# A nanobody against a helix-turn-helix domain-containing protein

The nanobody covered a largely β-strand surface of its target, a helix-turn-helix domain-containing protein. This patch offered an open backbone edge for hydrogen bonding, along with an exposed phenylalanine and isoleucine flanked by basic side chains. All structures and binding outcomes here were predicted in silico, not measured.

Target sequence: MFENYDDVVHVEDLMEMLDIGRNKAYELLQSGKVKSFKIGKSYRIPKVCIQQYVLSKVNMKIEEFTGNSY

Starting nanobody: QVQLVESGGGLVQAGGSLRLSCAASGSLSNLGIIGWYRQAPGKQRELVAAIFFSGIADYADSVKGRFTISRGNAKNTVYLQMNSLSVEDTAVYYCAAGEFEFGSSIEDESKYDYWGQGTQVTVSS

Modelled complex:
């Protein structure tokens, strides 16, 4: 999932990956629904955290989707 | 109860490379983070790169593309490969370790409870 994206992405990538606007992207980040960290004021978003958010909508964990154990 | 020991610093000509090592003794949780900071004379200490236990890494903009942070196997050793060095990279480099909390800035020094002694990197022109 999201093969063409780096392991850590920025808000603009999150918007593109989820097909959402900037306001919704920041809402997801500020609420913690998409887990992230920061450098300074800038959000840095692990791709796996976005994948986990997407899979949570169908009650599925990332390891179940990938077939890997963690 | 984590101890950190840096090595690999030294004198190098501009355009050259160095590889720093940080050997960590003790243990961190699966949310542990190890970062490299640097402090040039007269400047504040700044984050260079950080790596999570998972292997996910990120970088300060000033070093992105030139530096690579990586994690060794079970020894909890972290490496910083520094390429294309310039005089602006001259600093004391510190390894730091702590437990990560989502939503936090990895630049926040208060998240790093353990610090090494530092290793000097000097880039000559």
């Amino acid at each position: 999932m999201f093969e063409n994206y780096d392991d850590v992405v920025h808000v603009e990538d999150l918007m593109e990956m989820l097909d959402i606007g900037r306001n919704k992207a920041y809402e997801l980040l500020q609420s913690g629904k998409v887990k992230s960290f920061k450098i300074g004021k800038s959000y840095r978003i692990p791709k796996v955290c976005i994948q986990q958010y997407v899979l949570s909508k169908v009650n599925m964990k990332i390891e179940e989707f990938t077939g890997n154990s963690y | 109860q984590v101890q950190l020991v840096e090595s690999g610093g030294g004198l190098v000509q501009a355009g050259g490379s160095l590889r720093l090592s940080c050997a960590a003794s003790g243990s961190l949780s699966n949310l542990g983070i190890i970062g490299w900071y640097r402090q040039a004379p007269g400047k504040q200490r700044e984050l260079v790169a950080a790596i999570f236990f998972s292997g996910i890494a990120d970088y300060a903009d000033s070093v992105k593309g030139r530096f690579t942070i990586s994690r060794g196997n079970a020894k909890n050793t972290v490496y910083l490969q520094m390429n294309s060095l310039s005089v602006e990279d001259t600093a004391v480099y510190y390894c730091a370790a702590g437990e990560f909390e989502f939503g936090s800035s990895i630049e926040d020094e208060s998240k790093y409870d353990y610090w090494g002694q530092g290793t000097q990197v000097t880039v000559s022109s």

Numbering runs sequentially along each chain and follows no antibody convention. At the start, CDR3 lay along the target's edge, backbone to backbone, with binder Gly103 bonded to target Ser36 and binder Ser104 and Ile106 to target Lys38. The binder's Phe52, Asp58, Phe100 and Ile106 surrounded target Phe37, while its Asp58 and Asp61 formed salt bridges with target Arg44. Each step made replacements in the best nanobody so far, the baseline.

## Step 1: p.Phe102Trp

With p.Phe102Trp in CDR3, predicted binding moved upward. The phenylalanine had rested against target Lys35 alone, whereas tryptophan also reached Ser36, Pro46 and Cys49. The larger ring probably covered surface that the smaller one could not span. Although binder Asp58 stopped packing against target Arg44, the replacement was carried forward.

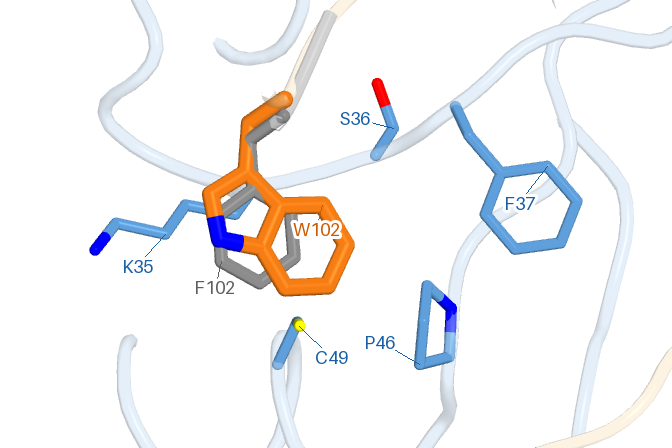
Close-up of p.Phe102Trp, with the old side chain gray, the new one orange, and target Lys35, Ser36, Phe37, Pro46 and Cys49 blue. These views use one predicted model apiece and draw its polar contacts as dashes; the text goes by what most predictions agree on, which may be fewer bonds.

## Step 2: p.Ser105Asp

The CDR3 variant p.Ser105Asp was predicted to bind more strongly than the baseline. Serine had hydrogen-bonded to the backbone of target Lys38 and Gly40; aspartate left Lys38, kept the Gly40 bond and settled against that glycine.

Elsewhere, binder Leu47 met target Ile39, and target Arg44 gained packing from binder Asp58 and a hydrogen bond from the binder's Tyr59 backbone. Binder Glu107 lost its bond to Gly40. These shifts suggested a small reseating of the nanobody, and Asp105 was kept.

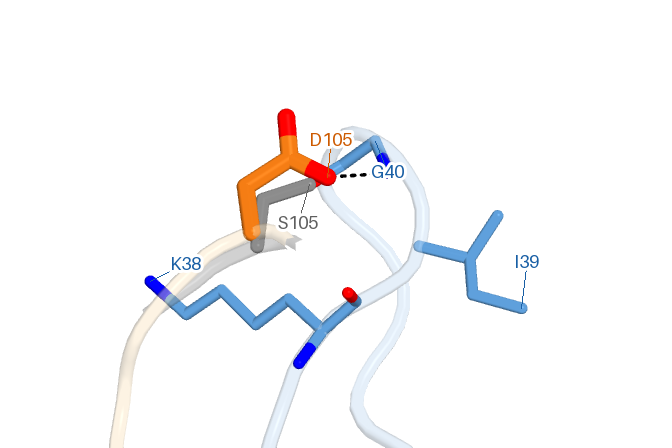
The p.Ser105Asp replacement beside target Lys38, Ile39 and Gly40.

## Step 3: p.Ser104Glu and p.Asp105Thr

For p.Ser104Glu with p.Asp105Thr, the prediction was that binding went sharply down. Glu104 preserved the backbone bond to target Lys38, but Thr105 turned from target Gly40 to Lys38. Binder Leu47 left target Ile39, although binder Ile56 reached target Pro46 and binder Glu107 regained its Gly40 bond. Leaving Gly40 may have hurt, but the two replacements could not be separated, and neither was kept.

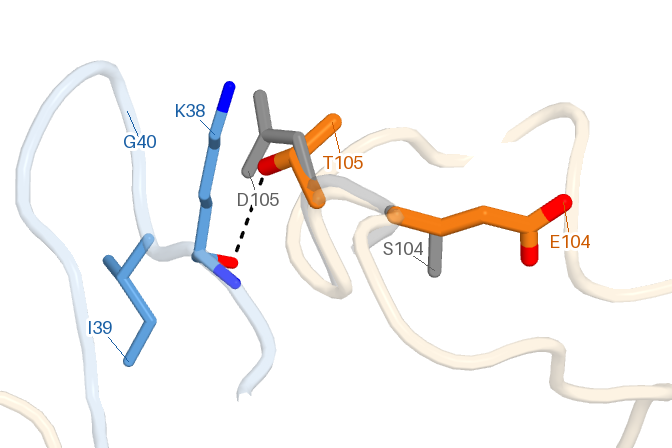
The p.Ser104Glu and p.Asp105Thr replacements with target Lys38, Ile39 and Gly40.

## Step 4: p.Phe52Gly and p.Trp102Gln

Far weaker binding was computed for p.Phe52Gly in CDR2 combined with p.Trp102Gln. The complex could not be modelled reliably, so there were no new contacts to inspect. Stripping one ring from target Phe37 and another from the target's Pro46 patch plausibly removed too much hydrophobic surface. The baseline stood.

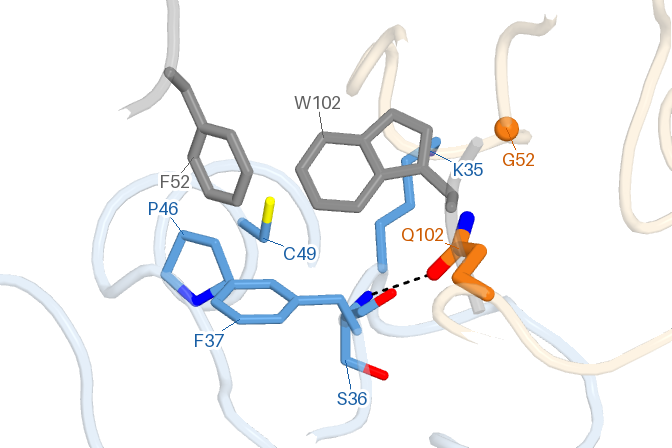
The p.Phe52Gly and p.Trp102Gln replacements with target Lys35, Ser36, Phe37, Pro46 and Cys49.

## Step 5: p.Glu107Gln

Carrying p.Glu107Gln in CDR3, the nanobody was expected to bind much like the baseline. Glutamine lay against target Ile39 as glutamate had, suggesting that the charge mattered little. Glu107 stayed.

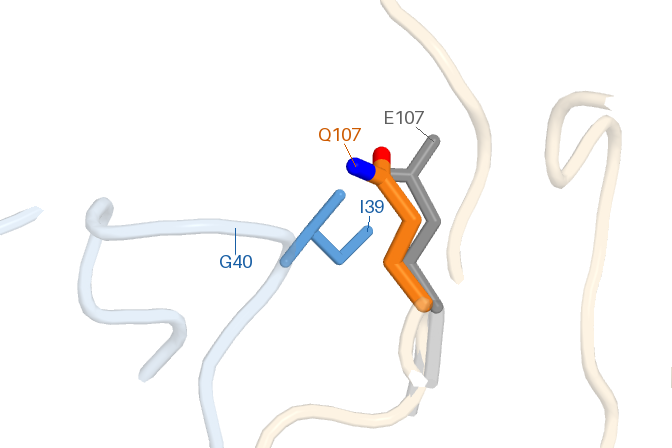
The p.Glu107Gln replacement beside target Ile39 and Gly40.

## Step 6: p.Ile106Tyr

With p.Ile106Tyr in CDR3, predicted binding moved steeply downward. Isoleucine had touched both Phe37 and Ile39 of the target; tyrosine kept Phe37 and the backbone bond to Lys38 but lost Ile39. Binder Leu47 also left Ile39, and binder Tyr59 and Asp61 lost their bonds to target Arg44, while binder Glu107 gained contact with target Gly40. The bulky ring seemed to disturb the neighbouring interface, and Ile106 was retained.

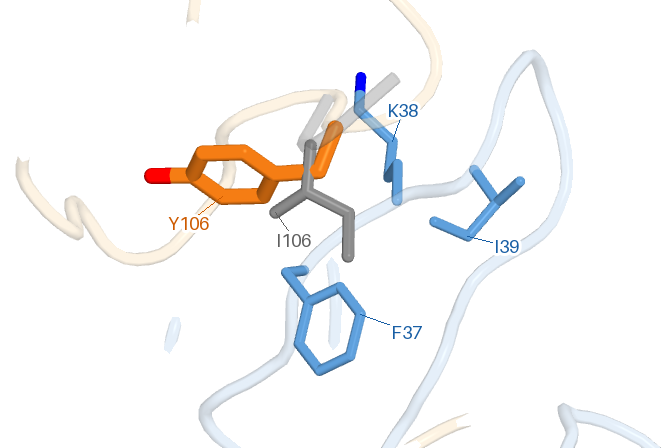
The p.Ile106Tyr replacement with target Phe37, Lys38 and Ile39.

## Step 7: p.Tyr59Phe and p.Trp102Tyr

The variant combining p.Tyr59Phe in CDR2 with p.Trp102Tyr was predicted to bind less strongly than the baseline. Phe59 kept the backbone bond to target Arg44, which needed no hydroxyl. Tyr102 still met target Lys35, Ser36 and Cys49 but fell short of Pro46. That made the smaller ring the likelier cause, though it was not tested alone. Both replacements were dropped.

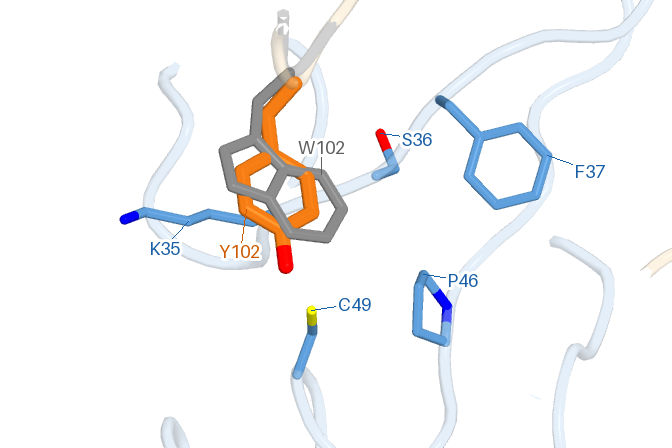
The p.Trp102Tyr replacement with target Lys35, Ser36, Phe37, Pro46 and Cys49.

## Step 8: p.Ile106Gln

For p.Ile106Gln, the prediction was a large drop in binding. Like tyrosine, glutamine held target Phe37 and the Lys38 backbone while losing Ile39, this time with no changes elsewhere. Together, the two variants suggested that this site needed a compact hydrophobic side chain bridging Phe37 and Ile39. The baseline was unchanged.

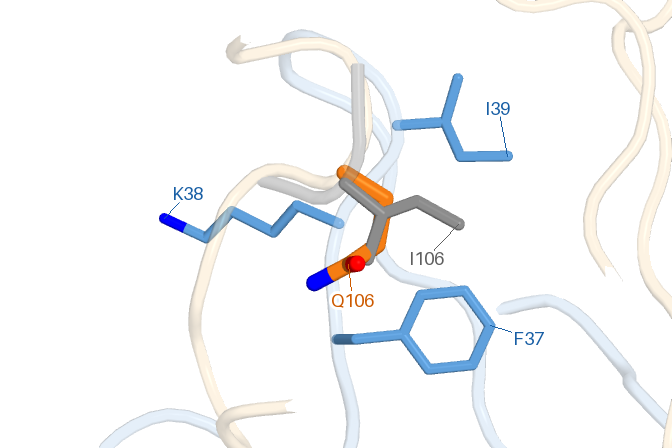
The p.Ile106Gln replacement with target Phe37, Lys38 and Ile39.

## Step 9: p.Leu31Phe and p.Phe52Leu

Tighter binding was computed for p.Leu31Phe in CDR1 together with p.Phe52Leu. Binder position 31 made no lasting target contact before or after. Leu52 only grazed target Phe37, against which the old ring had packed, while binder Ile56 gained contact with target Pro46. The contacts did not clearly explain the gain, and neither replacement could be credited alone. Both entered the baseline.

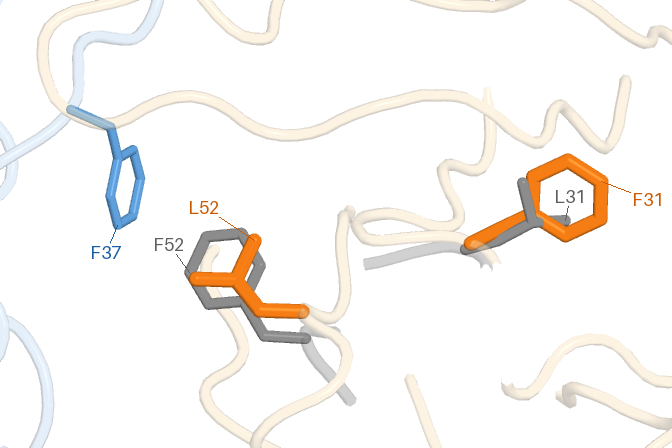
The p.Leu31Phe and p.Phe52Leu replacements with target Phe37.

## Step 10: p.Ile56Leu

With p.Ile56Leu in CDR2, the nanobody was expected to bind about as well as the baseline. Leucine kept target Pro46 and added Asp7 and Val8, so a wider footprint brought no evident benefit. Ile56 remained.

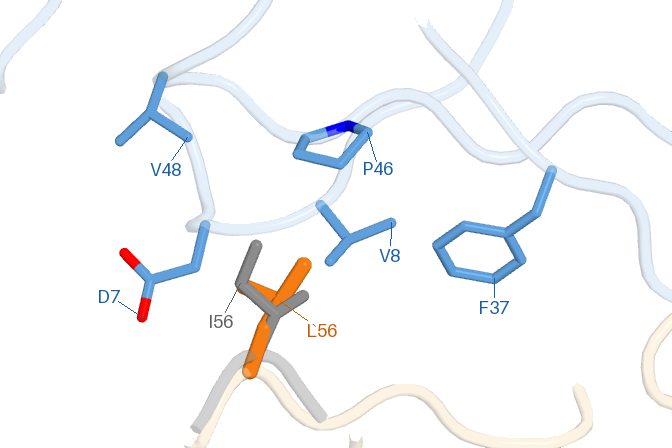
The p.Ile56Leu replacement with target Asp7, Val8, Phe37, Pro46 and Val48.

## Step 11: p.Ile56Tyr

The p.Ile56Tyr replacement sent predicted binding far downward. Tyrosine traded target Pro46 for Asp7, Val8 and Val48. Binder Leu47, Asp58 and Tyr59 lost their respective contacts with target Ile39, Val8 and Arg44. New contacts from binder Leu52, Asp58 and Glu107 to target Phe37, Ile39 and Gly40, respectively, did not compensate. The ring was probably too large for the space beside Pro46, and it was not kept.

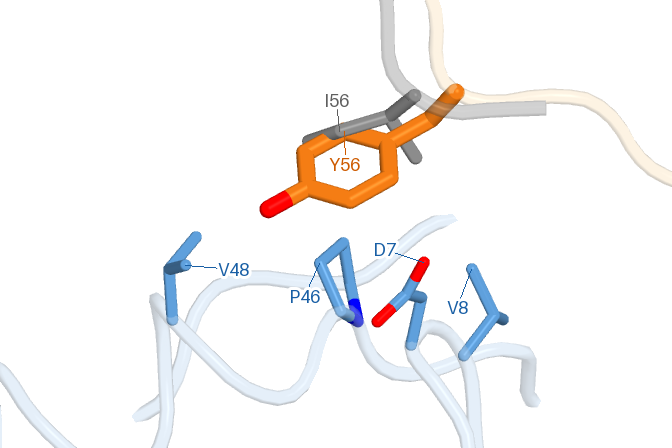
The p.Ile56Tyr replacement with target Asp7, Val8 and Val48.

## Step 12: p.Asp105Asn

The p.Asp105Asn variant was predicted to bind about as strongly as the baseline. Asparagine reproduced both the packing against target Gly40 and the bond to its backbone, implying that shape and hydrogen bonding counted for more than charge. Asp105 stayed.

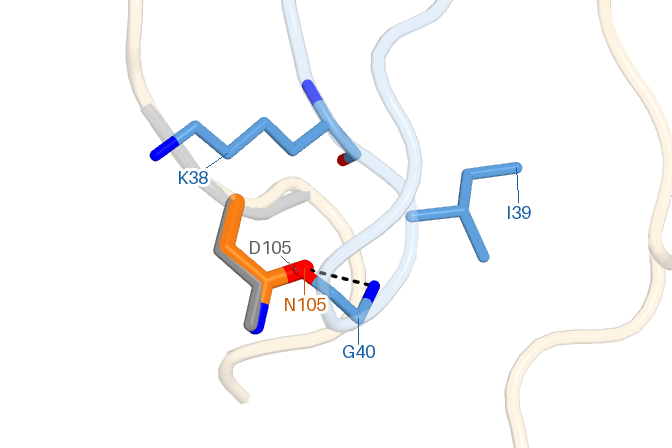
The p.Asp105Asn replacement beside target Lys38, Ile39 and Gly40.

## Step 13: p.Asp105Tyr

For p.Asp105Tyr, the prediction was that binding went down. Tyrosine abandoned target Gly40 to lie against Lys38. Binder Glu107 recovered its bond to Gly40, and binder Leu47 left target Ile39. The same arrangement had accompanied serine and threonine at this position, suggesting that a snug fit against Gly40 helped seat the nanobody. The baseline held.

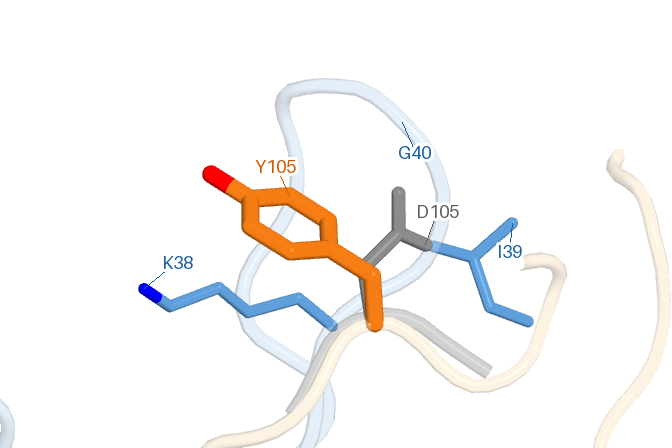
The p.Asp105Tyr replacement beside target Lys38, Ile39 and Gly40.

## Step 14: p.Ser104Gly

Essentially unaltered binding was computed for p.Ser104Gly. This CDR3 position held target Lys38 backbone to backbone, which glycine could also do, so the serine side chain appeared dispensable. The replacement was not adopted.

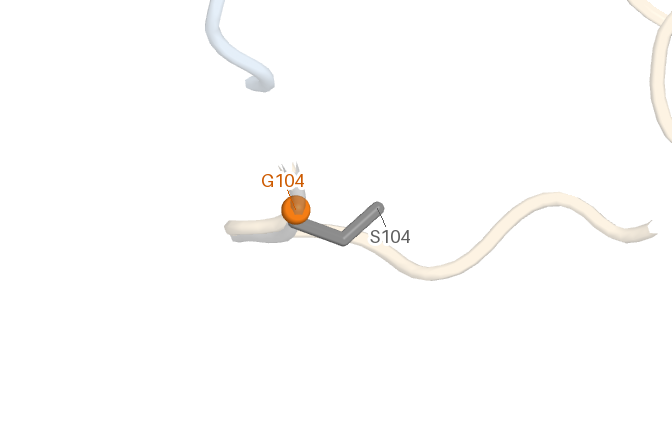
The p.Ser104Gly replacement, with no target residue near enough to be drawn.

## Step 15: p.Tyr59Asp

Carrying p.Tyr59Asp, the nanobody was expected to bind much as the baseline did. The bond to target Arg44 survived, presumably because it came from the binder's backbone. Binder Asp58 stopped packing against target Phe37 and Arg44, binder Lys64 lost a salt bridge to target Asp6, and binder Leu52 closed onto Phe37. These shifts were apparently minor or offsetting, and Tyr59 remained.

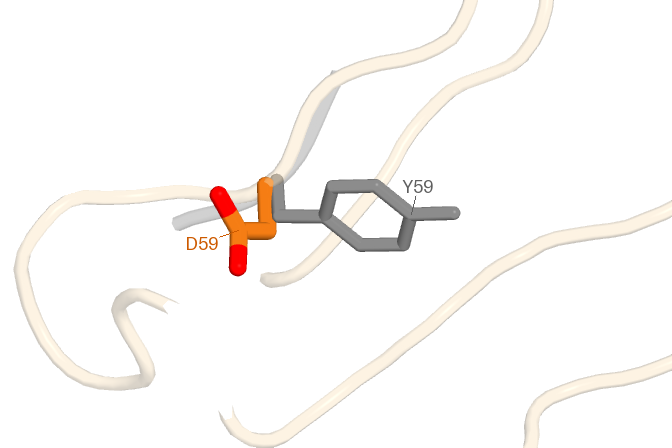
The p.Tyr59Asp replacement, with no target residue close enough to appear.

## Step 16: p.Trp102Tyr and p.Ser104Leu

With p.Trp102Tyr and p.Ser104Leu, predicted binding moved downward. Leu104 maintained the backbone bond to target Lys38, while Tyr102 again kept target Lys35, Ser36 and Cys49 but missed Pro46. A similar decline alongside a different partner replacement strengthened the case against Tyr102 without proving it. Neither replacement was kept.

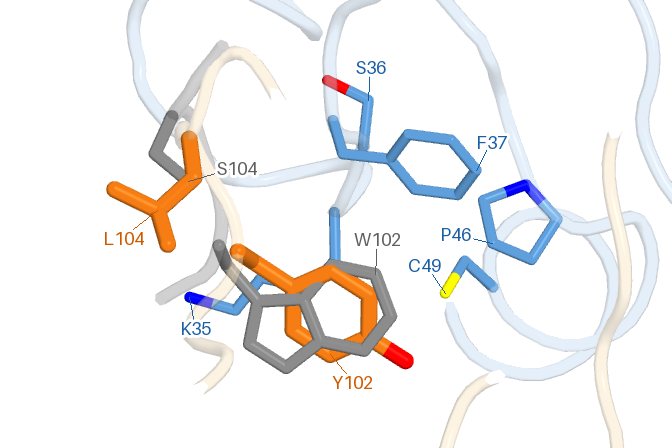
The p.Trp102Tyr and p.Ser104Leu replacements with target Lys35, Ser36, Phe37, Pro46 and Cys49.

## The resulting design: p.Leu31Phe, p.Phe52Leu, p.Phe102Trp and p.Ser105Asp

The best design was the baseline established in step 9, and it was predicted to bind far better than the start, with a confidently modelled interface.

Final nanobody: QVQLVESGGGLVQAGGSLRLSCAASGSLSNFGIIGWYRQAPGKQRELVAAILFSGIADYADSVKGRFTISRGNAKNTVYLQMNSLSVEDTAVYYCAAGEFEWGSDIEDESKYDYWGQGTQVTVSS

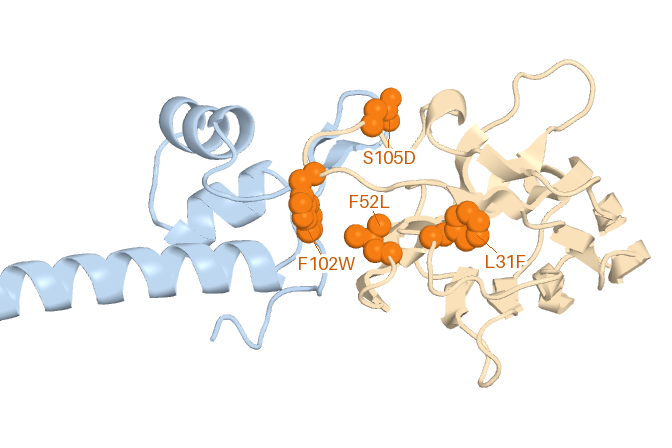
The whole final complex, with the target pale blue, the binder pale orange and the side chains that differ from the start as orange spheres.

## What the predictions favored for this target

The predictions favored a CDR3 paired with the backbone of target Ser36 and Lys38 and anchored by well-fitted side chains. Binder position 102 did best with tryptophan, broad enough to span target Lys35 to Pro46. Position 105 suited a short polar aspartate or asparagine against target Gly40, and position 106 suited isoleucine across target Phe37 and Ile39. In CDR2, position 56 accepted isoleucine or leucine against target Pro46.

Binder Phe31 and Leu52 were favored as a pair. Binder Phe100 on target Phe37, and binder Asp58 and Asp61 at target Arg44, belonged to the interface but were never varied. Positions 59 and 104, which bonded through their backbones, each tolerated a replacement, as did position 107.

The predictions argued against tyrosine at binder positions 56, 105 and 106, glutamine at 106, a smaller ring at 102, and the pairings of Gly52 with Gln102 and Glu104 with Thr105. Added bulk appeared to pay where it extended an existing contact, and to cost where it displaced one with target Ile39, Gly40 or Pro46.